# Point mutations in a minibinder against a Sphingobium RNA polymerase sigma subunit

The surface that the binder covers on this RNA polymerase sigma subunit from *Sphingobium* is broad and mostly helical, with hydrophobic patches among many charged side chains, chiefly arginines. The binder, a 72-residue miniprotein, lays four helices across it and runs its N-terminal segment alongside a target loop.

The target sequence, which may be one domain of the subunit: MTEARAREALRRTLAKASERDMHVDVDPAILDRLEDAIRRLSRLQREIMLAVRLDDMDYAQIAERTGLSQRQVEAMMVRALINFQRNLADPDRHA

The starting binder: VRITEEQIEAARVLAEAVARALAANGDDALDDPDVKEIIEILPELLDVQLRALPRRFLRQLRREMRRIPGPQ

This is the structural model for those sequences.
């Protein structure tokens, strides 16, 4: 799959998500992979994901909590997302 | 919205593209227009994926982390 096809596929899915309330439907096997993927993040990466989802924190608030600059938080969020996607795509992968 | 194998592979392809840029240029890669185009997708994708995880699971994970070991 090319990068261009990957962008198109995800934009179509994400456009549908924003049209309806954020109801996300997931196969139980994929749910298990999502749970495993977040558990396999580093401790700091897990803390950030939980702060976003449970505390509704933005980057400025995360920077204040962690003592990092907003630039550092942005970079860490990108790296955390990369690791999460890698874990999700390859359940046998070890970080 | 439904999370599918096609979406997982698409996300992997984009994640690897950004990873290559970061490996080559460090955090300066985040200013590259081509990388920014990909990064505009990532927060929305993350929101969808994290919302698929039950809040009960996430609260349990946070409780497990309360036993944080000393500094590494």
């Amino acid at each position: 799959m090319t990068e261009a096809r990957a962008r198109e596929a995800l934009r179509r899915t994400l456009a549908k998500a924003s049209e309806r309330d954020m109801h996300v439907d997931v196969d139980p096997a994929i749910l298990d992979r999502l749970e495993d993927a977040i558990r396999r993040l580093s401790r700091l990466q897990r803390e950030i994901m939980l702060a976003v989802r449970l505390d509704d924190m933005d980057y400025a608030q995360i920077a204040e909590r962690t003592g990092l600059s907003q630039r550092q938080v942005e970079a860490m969020m990108v790296r955390a997302l990369i690791n999460f996607q890698r874990n999700l795509a390859d359940p046998d992968r070890h970080a | 919205v439904r999370i599918t194998e096609e979406q997982i592979e698409a996300a992997r392809v984009l994640a690897e593209a950004v990873a290559r840029a970061l490996a080559a240029n460090g955090d300066d890669a985040l200013d590259d227009p081509d990388v920014k185009e990909i990064i505009e997708i990532l927060p929305e994708l993350l929101d969808v994926q994290l919302r698929a995880l039950p809040r009960r699971f996430l609260r349990q994970l946070r409780r497990e982390m309360r036993r944080i070991p000393g500094p590494q």

All structures and outcomes described here come from computational prediction rather than experiment. Each step makes one mutation in the parent sequence, the best design up to that point.

## E37K

Binder Glu37, in helix 3, lightly brushes target Arg7 and Arg11. Reversing its charge leaves the modelled interface about as good as before, and the mutation is not kept. Lys37 grazes only Arg7, so the position is probably too peripheral in this parent for its charge to matter much.

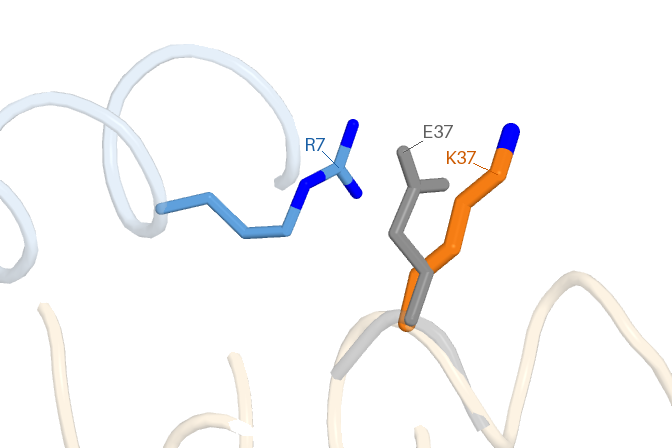
E37K beside target Arg7, with the old side chain in gray, the new one in orange and target residues in blue. Only one of the repeated predictions is pictured each time, with dashes for its possible hydrogen bonds; the text follows the consensus of the predictions, so the two can differ.

## E64D

In helix 4, binder Glu64 forms a salt bridge with target Arg39. Shortening it to aspartate is expected neither to help nor to hurt, so the parent sequence stands. Asp64 has no steady partner on the target. The lost bridge seems to be worth little, as is common where water competes for both charges.

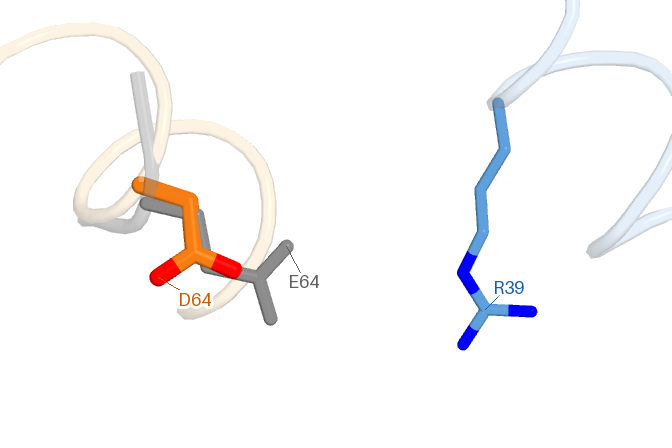
E64D and target Arg39.

## E6I

Isoleucine replaces binder Glu6, a helix 1 residue in marginal contact with target Met1. Predicted binding is essentially unchanged, and glutamate stays. Ile6 only skims target Met1 and Ala9, presumably burying too little hydrophobic surface to make a difference.

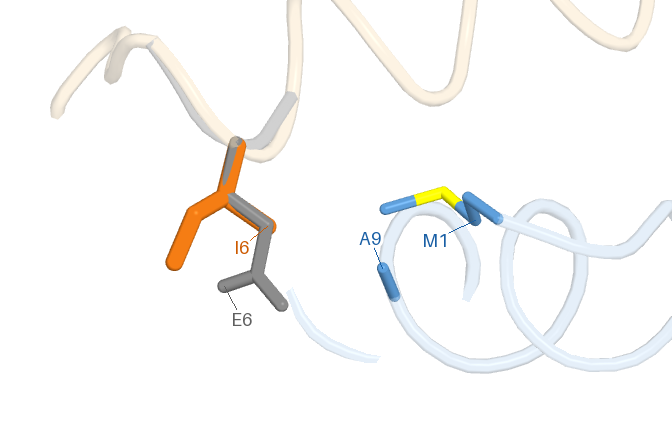
E6I with target Met1 and Ala9.

## V18L

Binder Val18, in helix 1, rests against target Ile82. With leucine here, the modelled interaction is about equally strong, and the mutation is set aside. Leu18 reaches target Val78 as well as Ile82, but this wider contact brings no evident benefit.

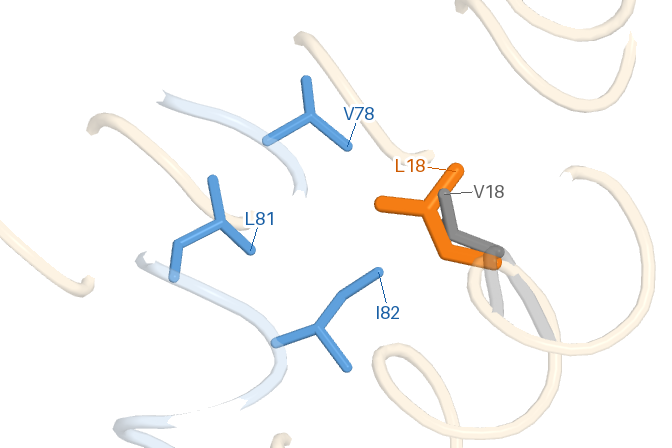
V18L among target Val78, Leu81 and Ile82.

## E5W

This step puts tryptophan in place of binder Glu5, which pairs with target Arg33 from helix 1. The predicted stability of the complex hardly moves, leaving the parent sequence as it is. Trp5 lies against target Ala29, Ile30 and Arg33, and its packing may roughly repay the loss of the salt bridge.

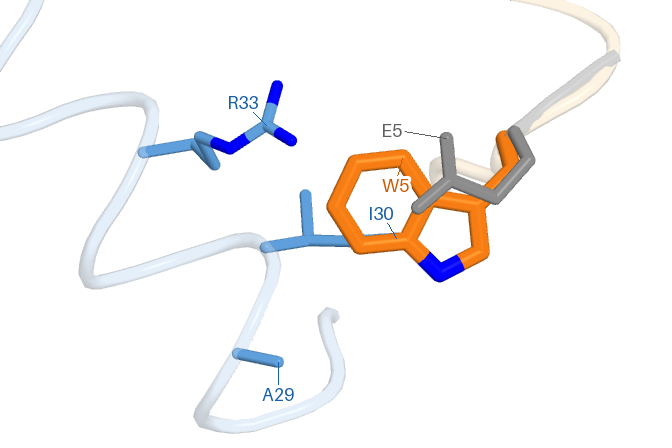
E5W with target Ala29, Ile30 and Arg33.

## L45F

Binder Leu45, in helix 3, contacts target Leu10. When it becomes phenylalanine, the modelled interface improves, and L45F enters the parent sequence. Phe45 keeps the Leu10 contact and extends to target Thr13, while binder Glu37 gains a salt bridge with target Arg7. The larger ring probably covers this face of the target helix more fully, outweighing packing lost at binder Leu14 and Ile39.

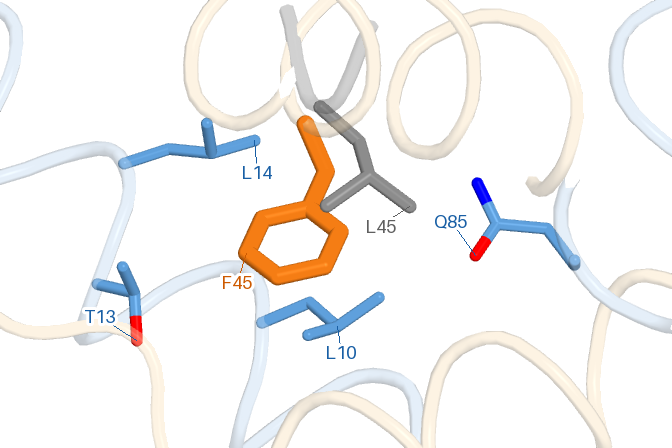
L45F with target Leu10, Thr13, Leu14 and Gln85.

## A11K

In helix 1, binder Ala11 sits against target Gln85. The lysine variant is predicted to bind more weakly and is discarded. Lys11 touches target Leu10 in addition to Gln85, but fitting a long, charged side chain into a partly hydrophobic space likely carries a cost in crowding and lost hydration.

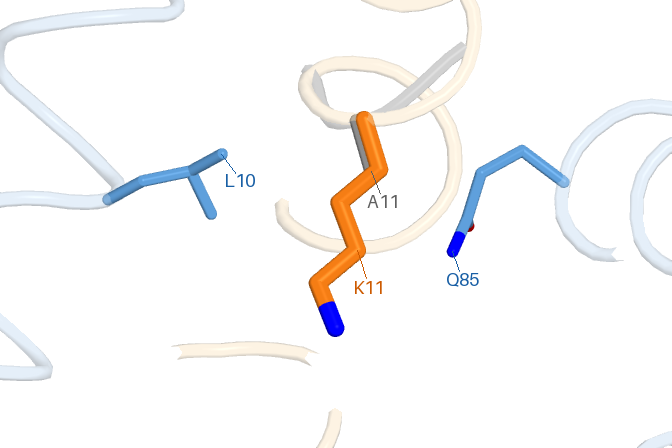
A11K with target Leu10 and Gln85.

## R12F

Binder Arg12, also in helix 1, leans on target Ala89. Exchanging it for phenylalanine makes no clear difference to predicted binding, so arginine remains. Phe12 meets target Arg86 and Ala89, while binder Glu16 stops packing against Arg86. One contact may simply substitute for the other.

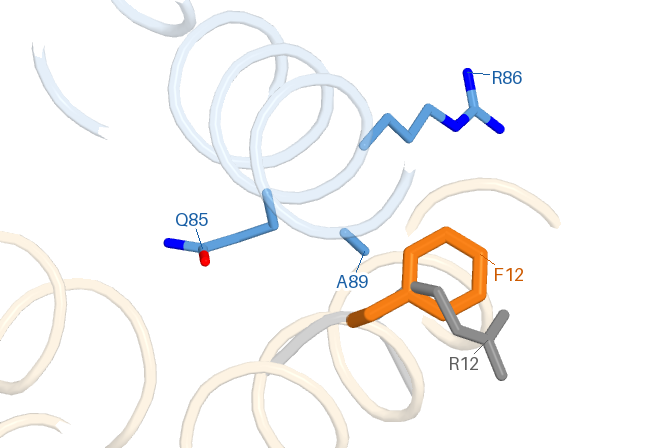
R12F near target Gln85, Arg86 and Ala89.

## A10L

Binder Ala10, in helix 1, nestles among target Met1, Ala6 and Leu10. Enlarging it to leucine is predicted to destabilize the complex, and alanine is retained. The leucine finds no new partners, and nearby binder Gln7 and Val13 lose their packing against target Thr13 and Glu3, respectively. This suggests that the extra bulk wedges the helices apart.

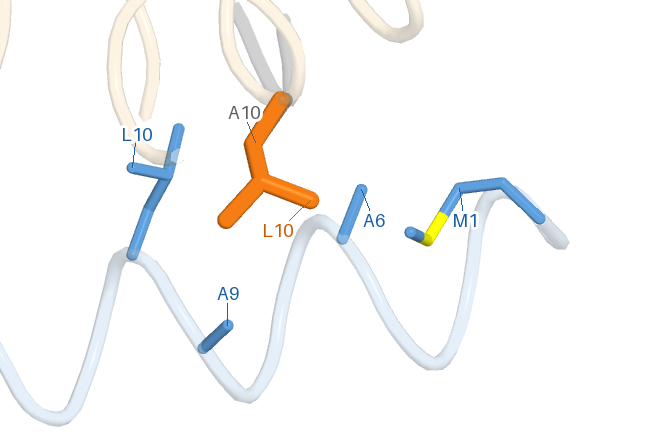
A10L among target Met1, Ala6, Ala9 and Leu10.

## L42W

Tryptophan replaces binder Leu42, which contacts target Leu81 from helix 3. The modelled interaction gets weaker, so the mutation is dropped. Although Trp42 reaches target Leu81 and Ile82, binder Gln7 loses contact with target Leu10, and the bridge from binder Glu37 to target Arg7 disappears. The bulky indole may fit only by disturbing its surroundings.

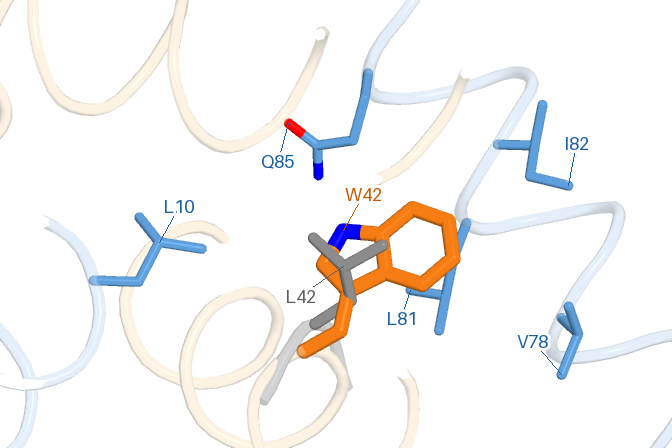
L42W with target Leu10, Val78, Leu81, Ile82 and Gln85.

## R59S

Binder Arg59, in helix 4, lies against target Leu54. Cutting it back to serine is predicted to be roughly neutral and is not carried forward. Ser59 keeps only a faint contact with Leu54, which implies that the long arginine side chain contributes little there.

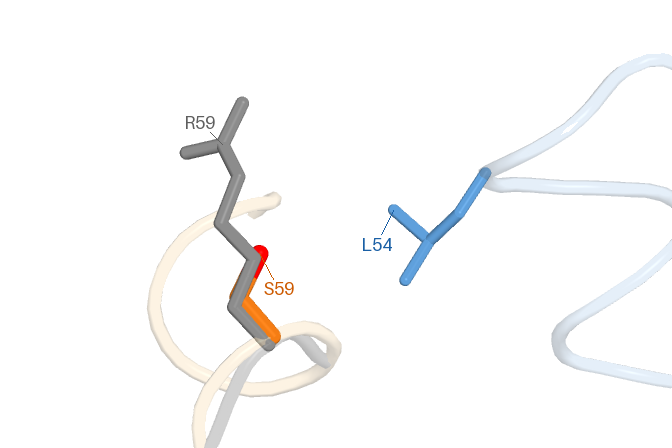
R59S beside target Leu54.

## T4W

In the binder's N-terminal segment, Thr4 makes glancing contact with target Ile30. With tryptophan in its place, the modelled interface deteriorates sharply, and the parent sequence keeps threonine. Trp4 presses against target Val26 and Ile30, but binder Val1 loses its backbone hydrogen bonds to target His23 and Asp25, and binder Ile3 leaves target Val24. The large ring apparently pulls the segment out of register with the target loop.

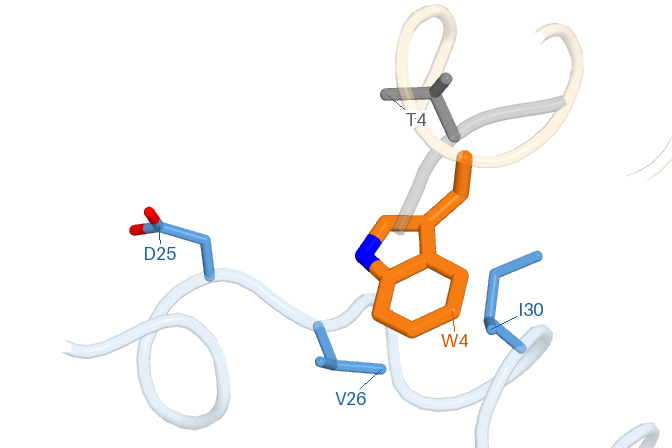
T4W with target Asp25, Val26 and Ile30.

## L30F

Binder Leu30, in helix 2, covers target Ala75 and Val78. Phenylalanine here gives about the same predicted binding and is not adopted. Phe30 holds only Val78, and binder Asp27 and Asp31 lose their polar links to target Arg71. Gains elsewhere, such as binder Ile39 meeting Val78, may offset these losses.

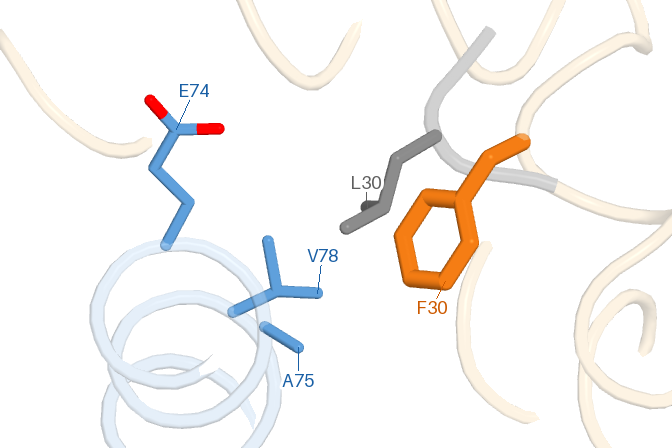
L30F with target Glu74, Ala75 and Val78.

## F57Y

This mutation adds a hydroxyl to binder Phe57, which sits in helix 4 against target Glu35, Ile38 and Arg39. The modelled interaction is neither clearly stronger nor weaker, and phenylalanine stays. Tyr57 keeps Glu35 and forms a hydrogen bond with Arg39 but gives up Ile38, in what looks like an even trade of packing for polar contact.

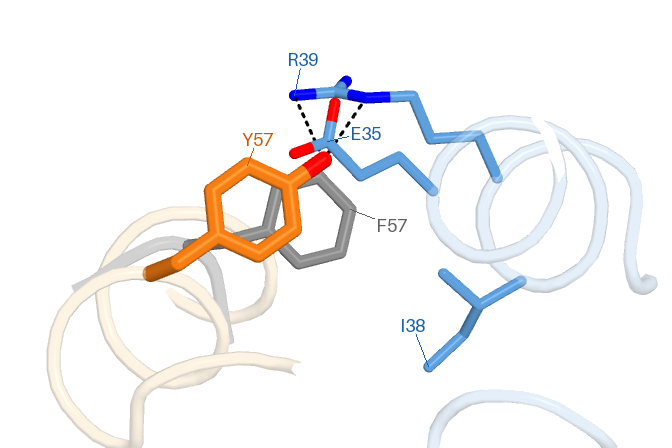
F57Y with target Glu35, Ile38 and Arg39.

## P43T

Binder Pro43 lies within helix 3, in contact with target Leu81. Changing it to threonine is expected to help, and P43T joins L45F in the parent sequence. Thr43 scarcely reaches Leu81, so that contact does not explain the gain. Proline lacks the backbone amide hydrogen that a helix normally uses, and removing it may let helix 3 settle. Consistent with this, binder Ile38 and Ile39 now meet target Arg7 and Val78, respectively.

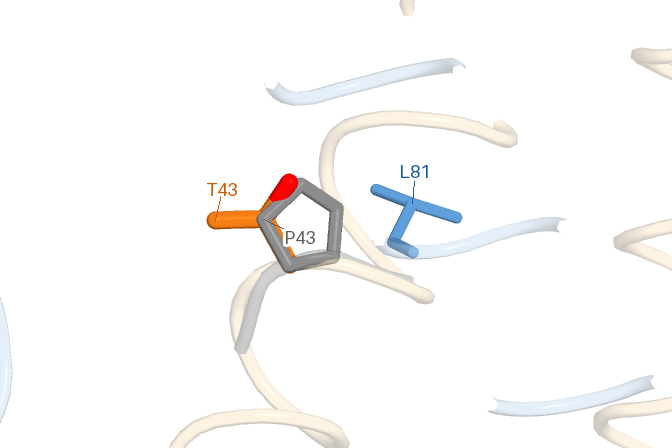
P43T beside target Leu81.

## Q49W

In helix 3, binder Gln49 contacts target Leu34 and Phe84 and forms a hydrogen bond with target Gln85. The tryptophan variant is predicted to bind more tightly and becomes the parent sequence. Trp49 forfeits the hydrogen bond but spans target Leu34, Phe84 and Leu88. This hydrophobic patch probably suits a broad aromatic ring better than a polar amide.

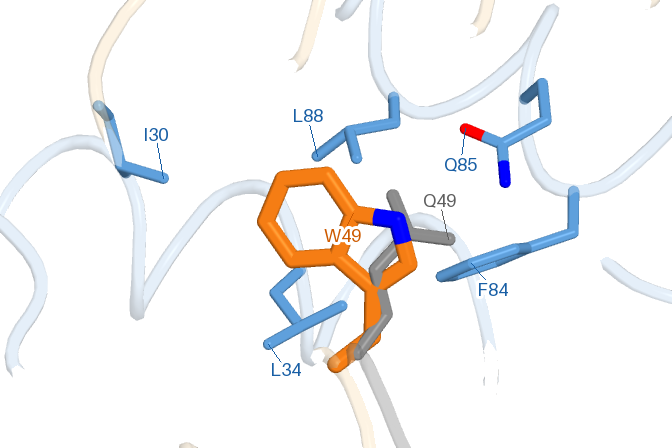
Q49W among target Ile30, Leu34, Phe84, Gln85 and Leu88.

## L42F

In the current parent sequence, binder Leu42 only grazes target Leu10, Leu81 and Gln85. Phenylalanine leaves the modelled interface at much the same level, so leucine is retained. Phe42 sits more firmly against Leu81 and Gln85, but other contacts lapse, including that of binder Leu46 with target Phe84. The site seems to accommodate phenylalanine more easily than tryptophan, although the two are tested in different parents.

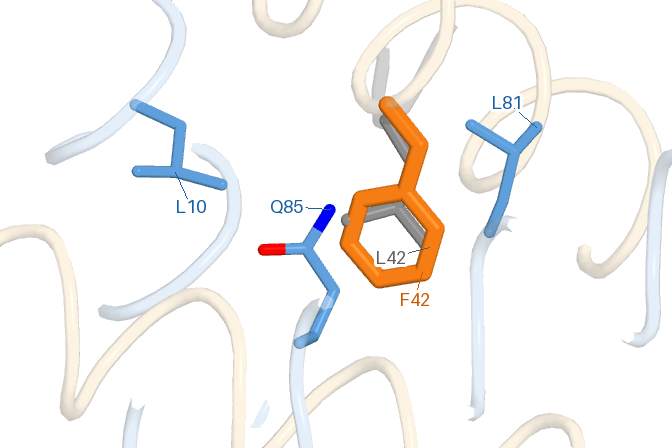
L42F with target Leu10, Leu81 and Gln85.

## L14G

Glycine replaces binder Leu14, which rests on target Ala6 and Arg7 from helix 1. The mutation is expected to hurt and is rejected. Gly14 has only a trace of contact with target Leu10, and farther away binder Ile3 loses its backbone hydrogen bond to target Asp25. Both the missing side chain and glycine's tendency to loosen helices are plausible causes.

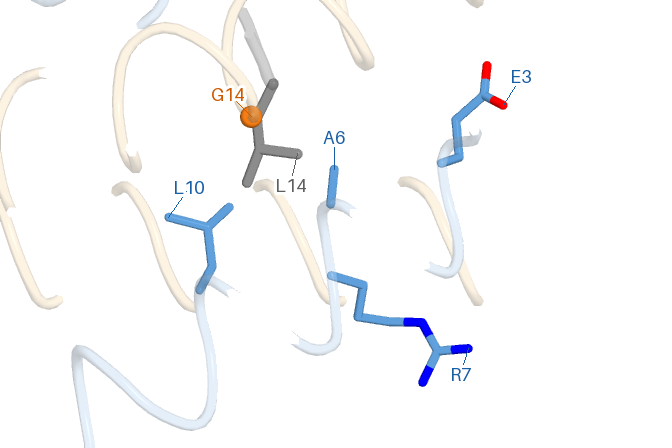
L14G with target Glu3, Ala6, Arg7 and Leu10.

## The design carrying P43T, L45F and Q49W

The best design overall combines these three helix 3 mutations and is predicted to bind far more tightly than the starting binder, with a confidently modelled interface.

Its sequence: VRITEEQIEAARVLAEAVARALAANGDDALDDPDVKEIIEILTEFLDVWLRALPRRFLRQLRREMRRIPGPQ

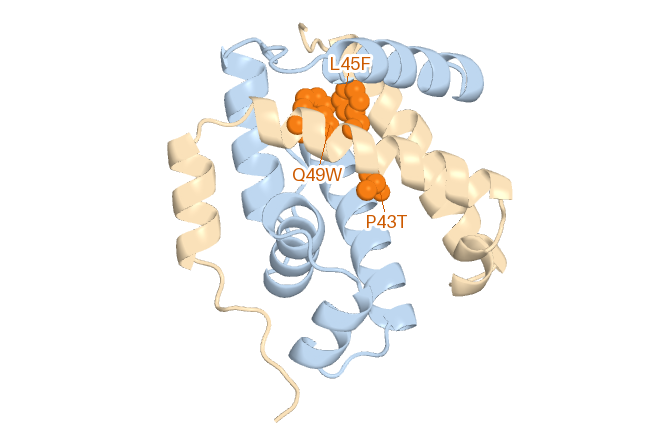
The whole final complex, with the target in pale blue, the binder in pale orange and the side chains changed by P43T, L45F and Q49W as orange spheres.

## What this target wants from a binder

The predictions favor aromatic side chains at two places on binder helix 3. In the final complex, Phe45 covers target Leu10, Thr13 and Leu14, while Trp49 covers target Leu34, Phe84 and Leu88. They also favor threonine over proline at binder position 43, possibly for the sake of the helix, although Thr43 also meets target Arg53 in the final model.

On binder helix 1, the predictions favor keeping the small Ala10 and Ala11 and the hydrophobic Leu14. They likewise favor an N-terminal segment in which binder Val1 and Ile3 pair through their backbones with the target loop around His23 and Asp25. Binder positions 5, 6, 12, 18, 30, 37, 57, 59 and 64 each tolerate the one substitution tried, even where a salt bridge is lost.

The changes to avoid in the binder, according to the models, are tryptophan at positions 4 and 42, leucine at 10, lysine at 11 and glycine at 14. A larger side chain often touches more of the target without improving predicted binding. Added bulk appears to pay where a hydrophobic patch has room for it and the backbone pairing and close helix contacts stay in place.